# Changing a nanobody against a HicB-like antitoxin

The target is a HicB-like antitoxin domain-containing protein from the Microgenomates group.

Target sequence: MDTRVHSYRVIIEKESQKKGFVYVAYAPTLGISDFGKTIDEAVKNIEKAIKLFLETLIELKKPIPDPDSDEYFVTTSKVKILSSAV

Starting nanobody, numbered sequentially like the target: EVQLVESGGGLVQAGGSLGLSCSASGLALLFNLNGWYRQAPGKQREFVARISPSGSTYYADTVKGRFTISRDNAKNTVYLQMNSLKPEDTAVYYCSSSYRFAADYWGQGTLVTVSS

The two are predicted to dock like this:
Amino acid sequence: MDTRVHSYRVIIEKESQKKGFVYVAYAPTLGISDFGKTIDEAVKNIEKAIKLFLETLIELKKPIPDPDSDEYFVTTSKVKILSSAV
Amino acid sequence: EVQLVESGGGLVQAGGSLGLSCSASGLALLFNLNGWYRQAPGKQREFVARISPSGSTYYADTVKGRFTISRDNAKNTVYLQMNSLKPEDTAVYYCSSSYRFAADYWGQGTLVTVSS
Repeated sequence: MDTRVHSYRVIIEKESQKKGFVYVAYAPTLGISDFGKTIDEAVKNIEKAIKLFLETLIELKKPIPDPDSDEYFVTTSKVKILSSAV
Repeated sequence: EVQLVESGGGLVQAGGSLGLSCSASGLALLFNLNGWYRQAPGKQREFVARISPSGSTYYADTVKGRFTISRDNAKNTVYLQMNSLKPEDTAVYYCSSSYRFAADYWGQGTLVTVSS
């Protein structure tokens, strides 16, 4: 059996538009993105996009980028600096 | 080097059809928000159509029902099929790839001329 789960990190950002906003899902290791009107939709769309991208690489007999580590942490750092206002 | 290359432009009579192609130097470039824009002489570049990797499509009102955007992943190509062409569709057509939904990459354009 040669099936395996390929894990890739996804970053979701809210992007303002003329009417409301969308959620952009970006997979930095693969360099691909998709979007949705909700976080859940953006997650579903980028998962489909990742699958299609990997399947295309396999079809073209190209190497699949190594999966991302499952262990990672995200935090926010708040830093005060002096700035010349504009 | 990252490049988008359009092809398929030309002269066509009103009511006719024309298919445009957009190829990318790397596969990932066409797995972002990809689209077509156009610019007529003396006018601002305007949105025509876009497609996401998951298959969602959007069209400008002026082309809806006449134009179809599609993708062929194995050929690393995005297409714009233009039917029922009108003289006001005359423009240079540009392929785009929006990295993080900014139009970060553009092709050089292909000229479409629709004669009456």

All structures and binding effects here come from computation, not measurement.

## Leu33 to Ile and Phe101 to Leu

What happens when two hydrophobic side chains change shape? The binder's Leu33, in CDR1, rests on the target's Phe35, while Phe101, in CDR3, lies against the target's Glu15 and Val24.

Result: The mutant is a better predicted binder, and both changes carry forward. Ile33 adds the target's Val24 and a backbone hydrogen bond to its Ser33. Leu101 keeps the old contacts, reaches Val22 and hydrogen bonds to Glu15 through its backbone. Branched aliphatic side chains may fit these strands more closely.

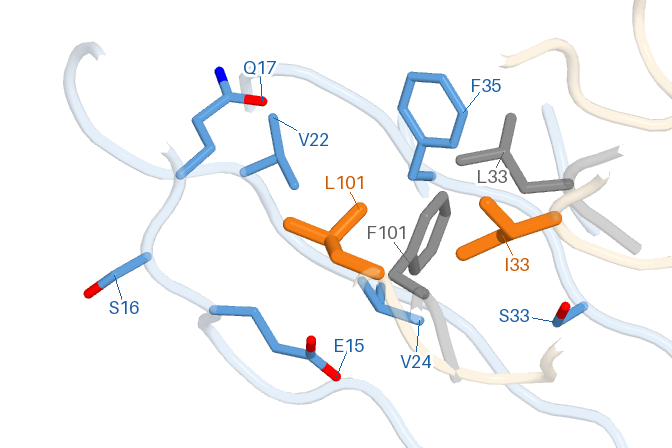
Leu33 to Ile and Phe101 to Leu near the target's Glu15, Val22, Val24 and Phe35, with old side chains gray, new ones orange and target residues blue. Each close-up shows one of several predicted models, with close polar atoms joined by dashes; the discussion ignores those that don't recur across predictions.

## Leu27 to Phe and Pro53 to Ser

How do a larger hydrophobe and a more flexible loop fare? Leu27 in CDR1 touches the target's helical Phe53, Thr56 and Leu57. Pro53 in CDR2 sits against its Ser33, Asp34 and Ala49.

Result: These changes are expected to hurt badly. No reliable binding mode emerges, so there are no new contacts to inspect. Losing proline's rigid ring could loosen CDR2, or Phe27 could crowd the helix.

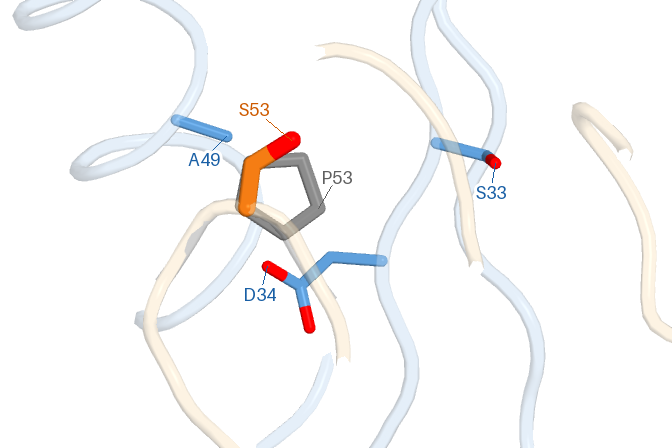
Pro53 to Ser beside the target's Ser33, Asp34 and Ala49.

## Tyr58 to Phe and Ser98 to His

What if one residue loses a hydroxyl and another gains a ring? Tyr58 in CDR2 leans on the target's Gln17, and Ser98 in CDR3 grazes its Ser33.

Result: This is a poorer predicted binder than the best design so far. Phe58 has no lasting contact. His98 gains a backbone hydrogen bond to the target's Ser33, but Leu101 loses its bond to Glu15 and its contact with Val22, suggesting that CDR3 settles less well.

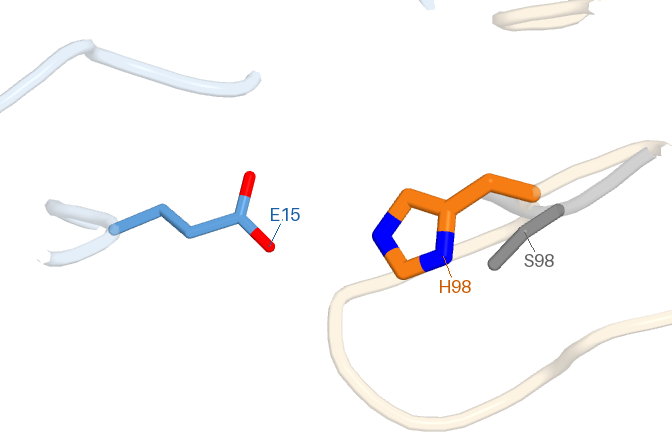
Ser98 to His, shown with the target's Glu15.

## Asn32 to Tyr and Pro53 to Gln

Is there room for longer side chains? Asn32 in CDR1 hydrogen bonds to the target's Gly31 and Ser33 and touches its Ile32. Pro53 lies between the target's Ser33–Asp34 strand and helical Ala49.

Result: Predicted binding is much poorer, and the nanobody cannot be placed with confidence. Either larger residue might obstruct the approach to the strand.

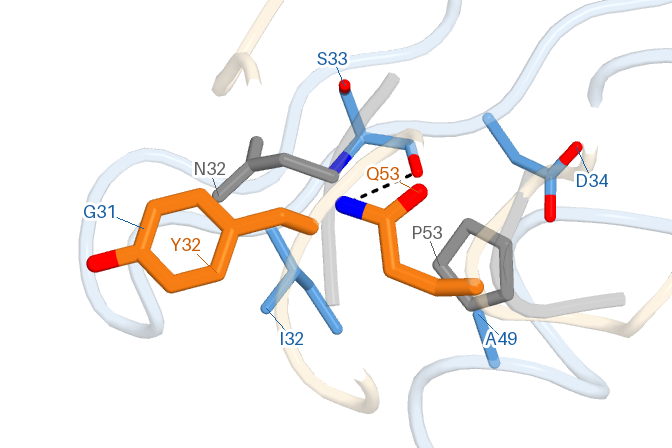
Asn32 to Tyr and Pro53 to Gln by the target's Gly31 through Asp34 and Ala49.

## Ser56 to Ala and Leu101 to Lys

What comes of trimming CDR2 and adding charge to CDR3? Ser56 touches the target's Phe35 and hydrogen bonds to its Asn45. Leu101 covers the target's Glu15, Val22 and Val24.

Result: The pair is expected to hurt. Ala56 keeps only Phe35, while Lys101 leaves the valines and merely brushes Glu15 and Tyr26. CDR1 also loses helix contacts. A charged side chain probably suits the valine patch poorly, despite the nearby glutamate.

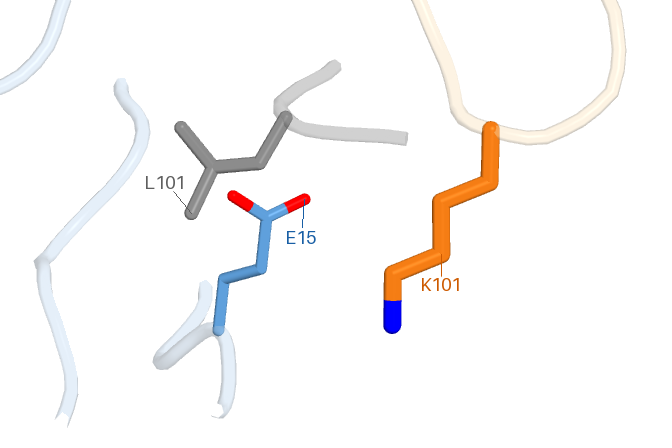
Leu101 to Lys near the target's Glu15, with the old binder overlaid on the new pose.

## Ala28 to Ser and Pro53 to Lys

Can polar residues replace these nonpolar ones? Ala28 in CDR1 touches the target's Phe53, and the binder's Pro53 rests on the target's Ser33, Asp34 and Ala49.

Result: The mutant is a far poorer predicted binder, with no dependable docking position. Lysine could in principle pair with Asp34, but may be too long for the space proline fills.

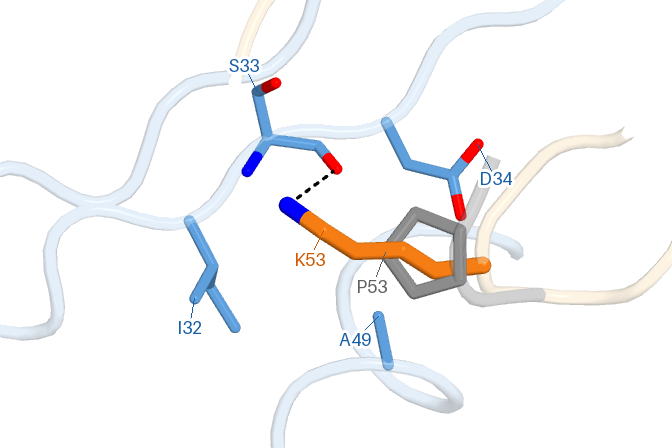
Pro53 to Lys beside the target's Ile32, Ser33, Asp34 and Ala49.

## Arg50 to Phe and Pro53 to Asn

How does CDR2 respond to an aromatic ring and an amide? Arg50 hydrogen bonds to the target's Gln17 and lies against its Phe35. Pro53 meets the adjoining Ser33 and Asp34, plus Ala49.

Result: A large loss of binding is predicted, and the complex is left uncertain. Phenylalanine cannot make arginine's side-chain hydrogen bond, though removing the proline may be enough on its own.

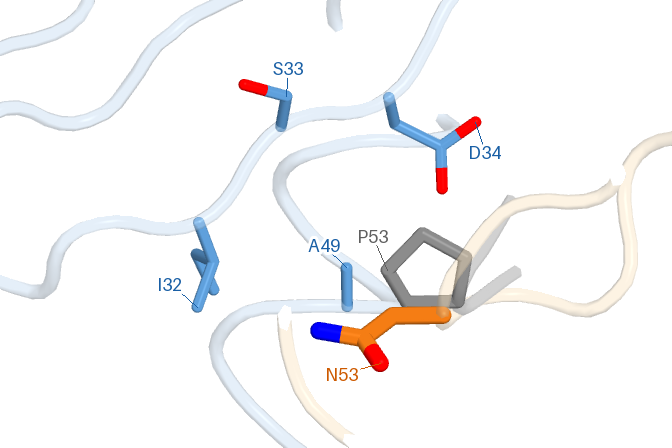
Pro53 to Asn with the target's Ile32, Ser33, Asp34 and Ala49.

## Asn32 to Phe and Ser56 to Asp

What do a phenyl ring and a negative charge bring? Asn32 bonds to the target's Gly31 and Ser33, while Ser56 contacts its Phe35 and Asn45.

Result: Together they are expected to hurt severely, leaving no trustworthy pose. Phe32 may be too bulky, as Tyr32 may have been, and Asp56 could be repelled by the target's Asp34 and Glu41.

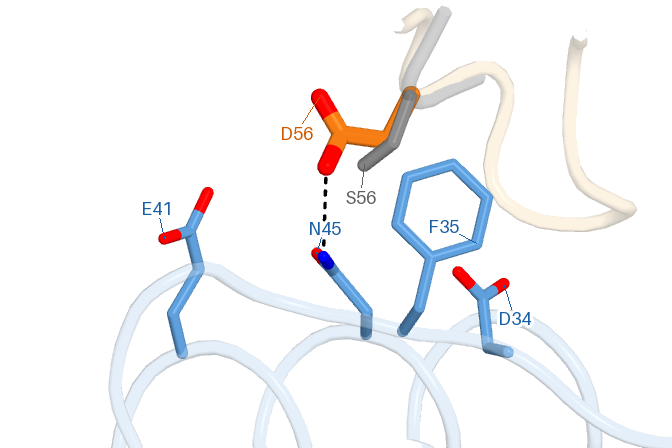
Ser56 to Asp among the target's Asp34, Phe35, Glu41 and Asn45.

## Phe31 to Leu and Ser52 to Ala

Will smaller side chains do the same work? Phe31 in CDR1 nestles against the target's Ile32, Leu52 and Phe53, and its backbone pairs with the target's Ser33. Ser52 in CDR2 hydrogen bonds to Asp34 and touches Phe35.

Result: This mutant is a much poorer predicted binder. Leu31 loses Leu52 and the backbone pairing, Ala52 loses the bond to Asp34, and Leu27 comes off the helix. Both the large ring and the hydroxyl plausibly matter, but their effects cannot be separated.

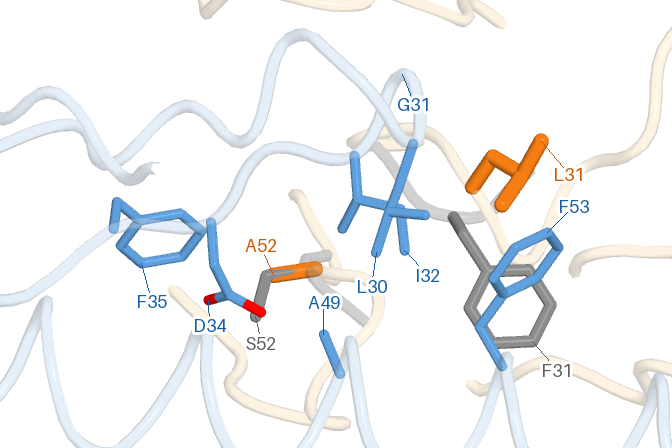
Phe31 to Leu and Ser52 to Ala near the target's Ile32, Asp34, Phe35 and Phe53.

## Ala28 to Phe and Tyr58 to Gln

What if CDR1 gains a ring while CDR2 gives one up? Ala28 touches the target's Phe53, and Tyr58 its Gln17.

Result: Predicted binding is about the same, and neither change is kept. The pose shifts, with Gln58 hydrogen bonding to Gln17 and touching Phe35. Phe28 finds no stable partner, and Leu27 loses its helix contacts. The gains and losses may simply cancel.

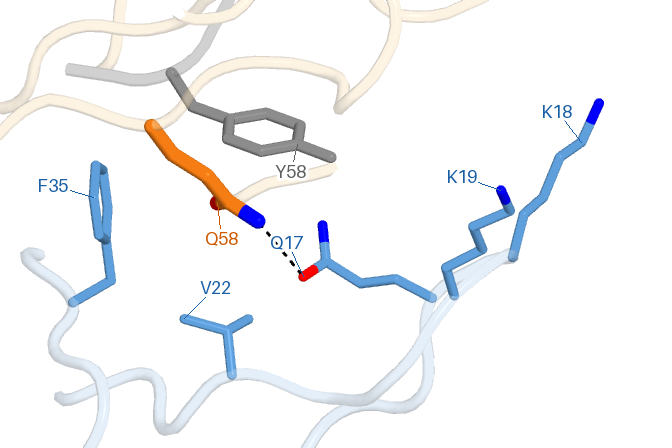
Tyr58 to Gln near the target's Gln17, Lys19, Val22 and Phe35.

## Leu27 to Trp and Pro53 to Asn

How does the largest aromatic residue fare alongside an amide? Leu27 meets the target's Phe53, Thr56 and Leu57, and Pro53 its Ser33, Asp34 and Ala49.

Result: The changes are expected to hurt greatly, and no convincing complex appears. Every mutant lacking Pro53 has ended this way, whatever its other change. That points to the proline and says little about Trp27.

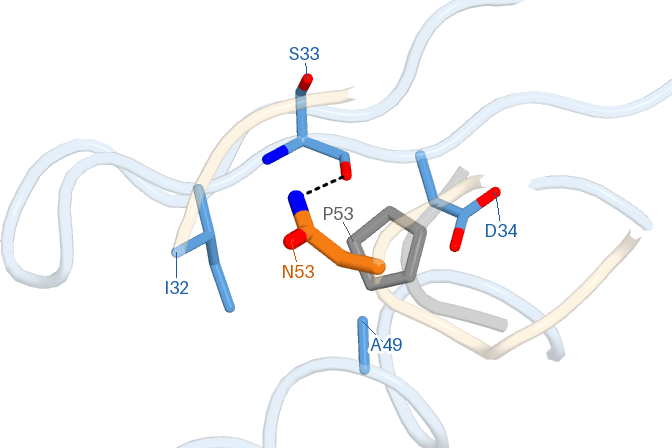
Pro53 to Asn next to the target's Ile32, Ser33, Asp34 and Ala49.

## Ser52 to Asn and Tyr99 to Trp

Can larger relatives take over these contacts? Ser52 hydrogen bonds to the target's Asp34, and Tyr99 in CDR3 lies against its Tyr26.

Result: The mutant is a far poorer predicted binder whose position remains unresolved. Asparagine can donate a hydrogen bond, but perhaps not at serine's short range. Tryptophan may also crowd the strands.

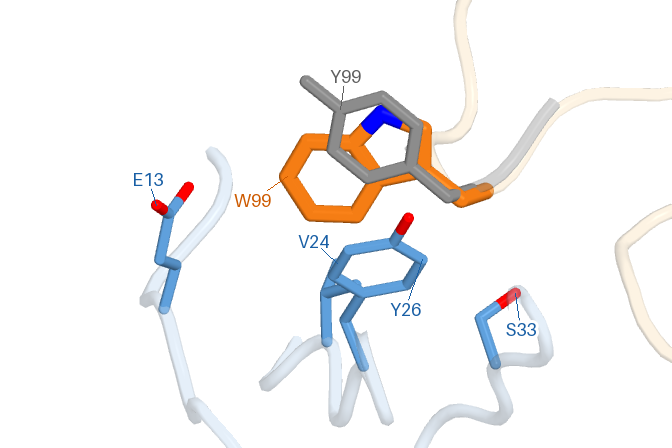
Tyr99 to Trp near the target's Glu13, Val24, Tyr26 and Ser33.

## Ile33 to Thr and Ser52 to Ile

What happens if polar and hydrophobic roles are exchanged? The binder's Ile33 contacts the target's Val24, Ser33 and Phe35, while Ser52 bonds to its Asp34.

Result: The exchange is expected to hurt badly. Thr33 only skims the target's Ser33 and Phe35, Ile52 keeps Phe35 but loses Asp34, and Arg50 lets go of Gln17 and Phe35. Each new side chain seems mismatched: polar beside a hydrophobic patch, nonpolar beside a carboxylate.

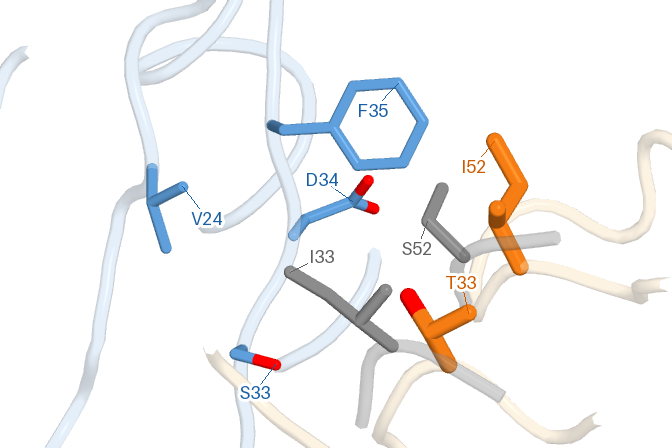
Ile33 to Thr and Ser52 to Ile by the target's Val24, Ser33, Asp34 and Phe35.

## Asn32 to Val and Ser56 to Ala

What if two hydrogen-bonding side chains become small and nonpolar? Asn32 bonds to the target's Gly31 and Ser33, and Ser56 to its Asn45.

Result: This is a better predicted binder and becomes the best design so far. Val32 only lightly touches Gly31 and Ser33, and Ala56 keeps Phe35. Elsewhere, Tyr99 gains a backbone hydrogen bond to the target's Ser33 and Arg100 forms a salt bridge with its Glu13, though CDR1 gives up some packing. Compact valine may let CDR3 settle closer, but neither change alone can be credited.

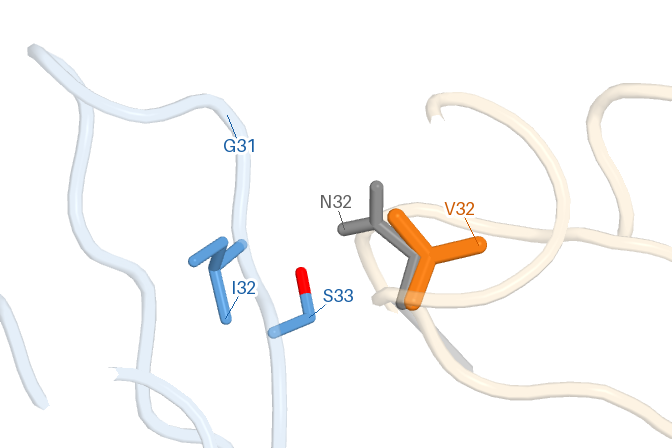
Asn32 to Val beside the target's Gly31, Ile32 and Ser33.

## Leu30 to Arg and Tyr99 to Ser

How do polar replacements fare in CDR1 and CDR3? Leu30 has no consistent target contact. Tyr99 rests on the target's Tyr26 and bonds to its Ser33 through the backbone.

Result: The pair is expected to hurt. Arg30 just reaches the target's Thr56, and Ser99 keeps the backbone bond but loses Tyr26. Phe31 also loses its backbone pairing. Serine may offer too little nonpolar surface for the Tyr26 ring.

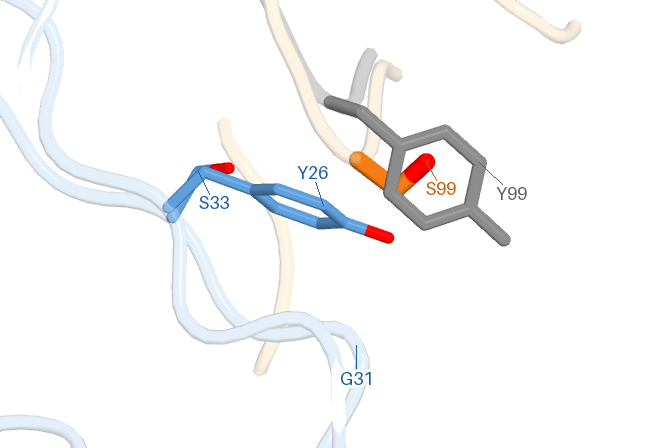
Tyr99 to Ser near the target's Tyr26, Gly31 and Ser33.

## Ser98 to Gly and Tyr99 to Pro

What does a flexible residue next to a rigid one do in CDR3? Ser98 grazes the target's Ser33, while Tyr99 bonds to that residue and touches Tyr26.

Result: These changes are expected to help, and both join the best design so far. Gly98 still grazes Ser33, Pro99 keeps both of tyrosine's interactions, and the binder's Ile33 regains the target's Val24. With contacts so similar, the benefit may lie in loop shape.

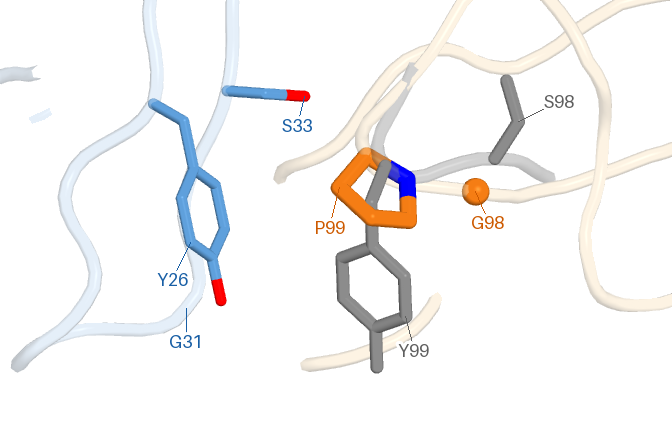
Ser98 to Gly and Tyr99 to Pro by the target's Tyr26, Gly31 and Ser33.

## Gly98 to Asn and Leu101 to Arg

What do an amide and a positive charge do in this loop? Gly98 lightly touches the target's Ser33. Leu101 lies on its Glu15, Val22 and Val24, with a backbone bond to Glu15.

Result: The mutant is a much poorer predicted binder. Asn98 gains a backbone bond to Ser33 and Arg101 a salt bridge to Glu13, but all of leucine's contacts disappear. As with lysine, charge seems a poor trade for covering the valines.

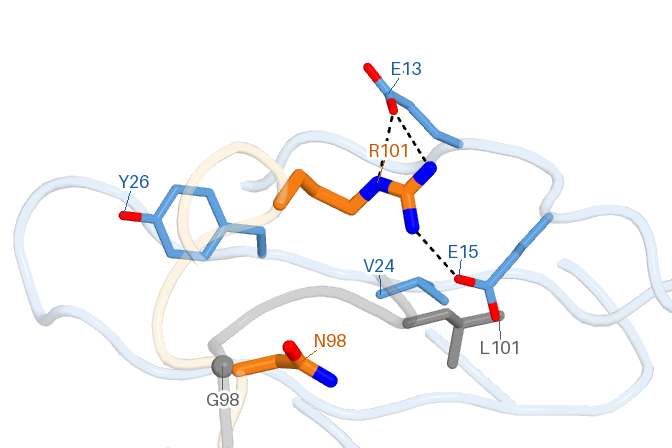
Gly98 to Asn and Leu101 to Arg near the target's Glu13, Glu15, Val24 and Tyr26, with the old binder overlaid on the new pose.

## What this target wants from a binder

The best design overall carries Val32, Ile33, Ala56, Gly98, Pro99 and Leu101. It is a far better predicted binder than the starting nanobody, with a confidently modelled interface.

Final sequence: EVQLVESGGGLVQAGGSLGLSCSASGLALLFVINGWYRQAPGKQREFVARISPSGATYYADTVKGRFTISRDNAKNTVYLQMNSLKPEDTAVYYCSSGPRLAADYWGQGTLVTVSS

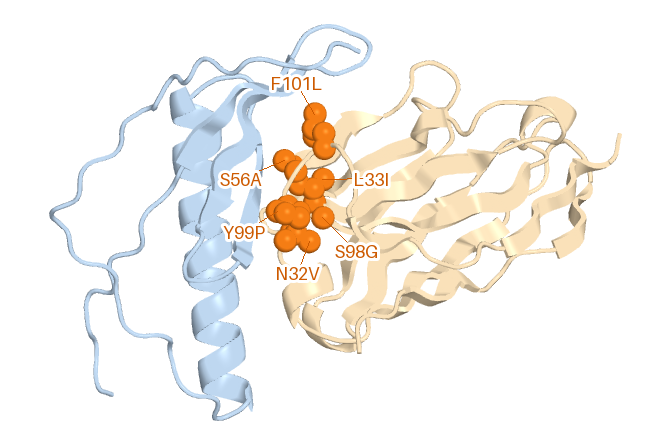
The final complex, with the target pale blue, the binder pale orange and side chains that differ from the start as orange spheres.

The predictions favor hydrophobic side chains in CDR1: Leu27 on the target's Phe53 and Thr56, Phe31 against its Ile32, Leu52 and Phe53, and Ile33 over its Val24 and Phe35.

In CDR2, they favor keeping Pro53 between strand and helix, flanked by Ser52 and Ser54, which hydrogen bond to the target's Asp34. Arg50 and Ala56 lie against the target's Phe35, and Arg50 and Tyr58 meet its Gln17.

In CDR3, they favor Gly98 with Pro99 against the target's Tyr26, and aliphatic Leu101 on its Val22 and Val24. Charge fits at the edges, where Arg100 pairs with the target's Glu13 and framework Asp61 with its Lys19.

Because changes came in pairs, individual effects remain inferences. Even so, the predictions argue against replacing Pro53 or Ser52, putting an aromatic ring at binder position 32, or trading Leu101 for a positive charge.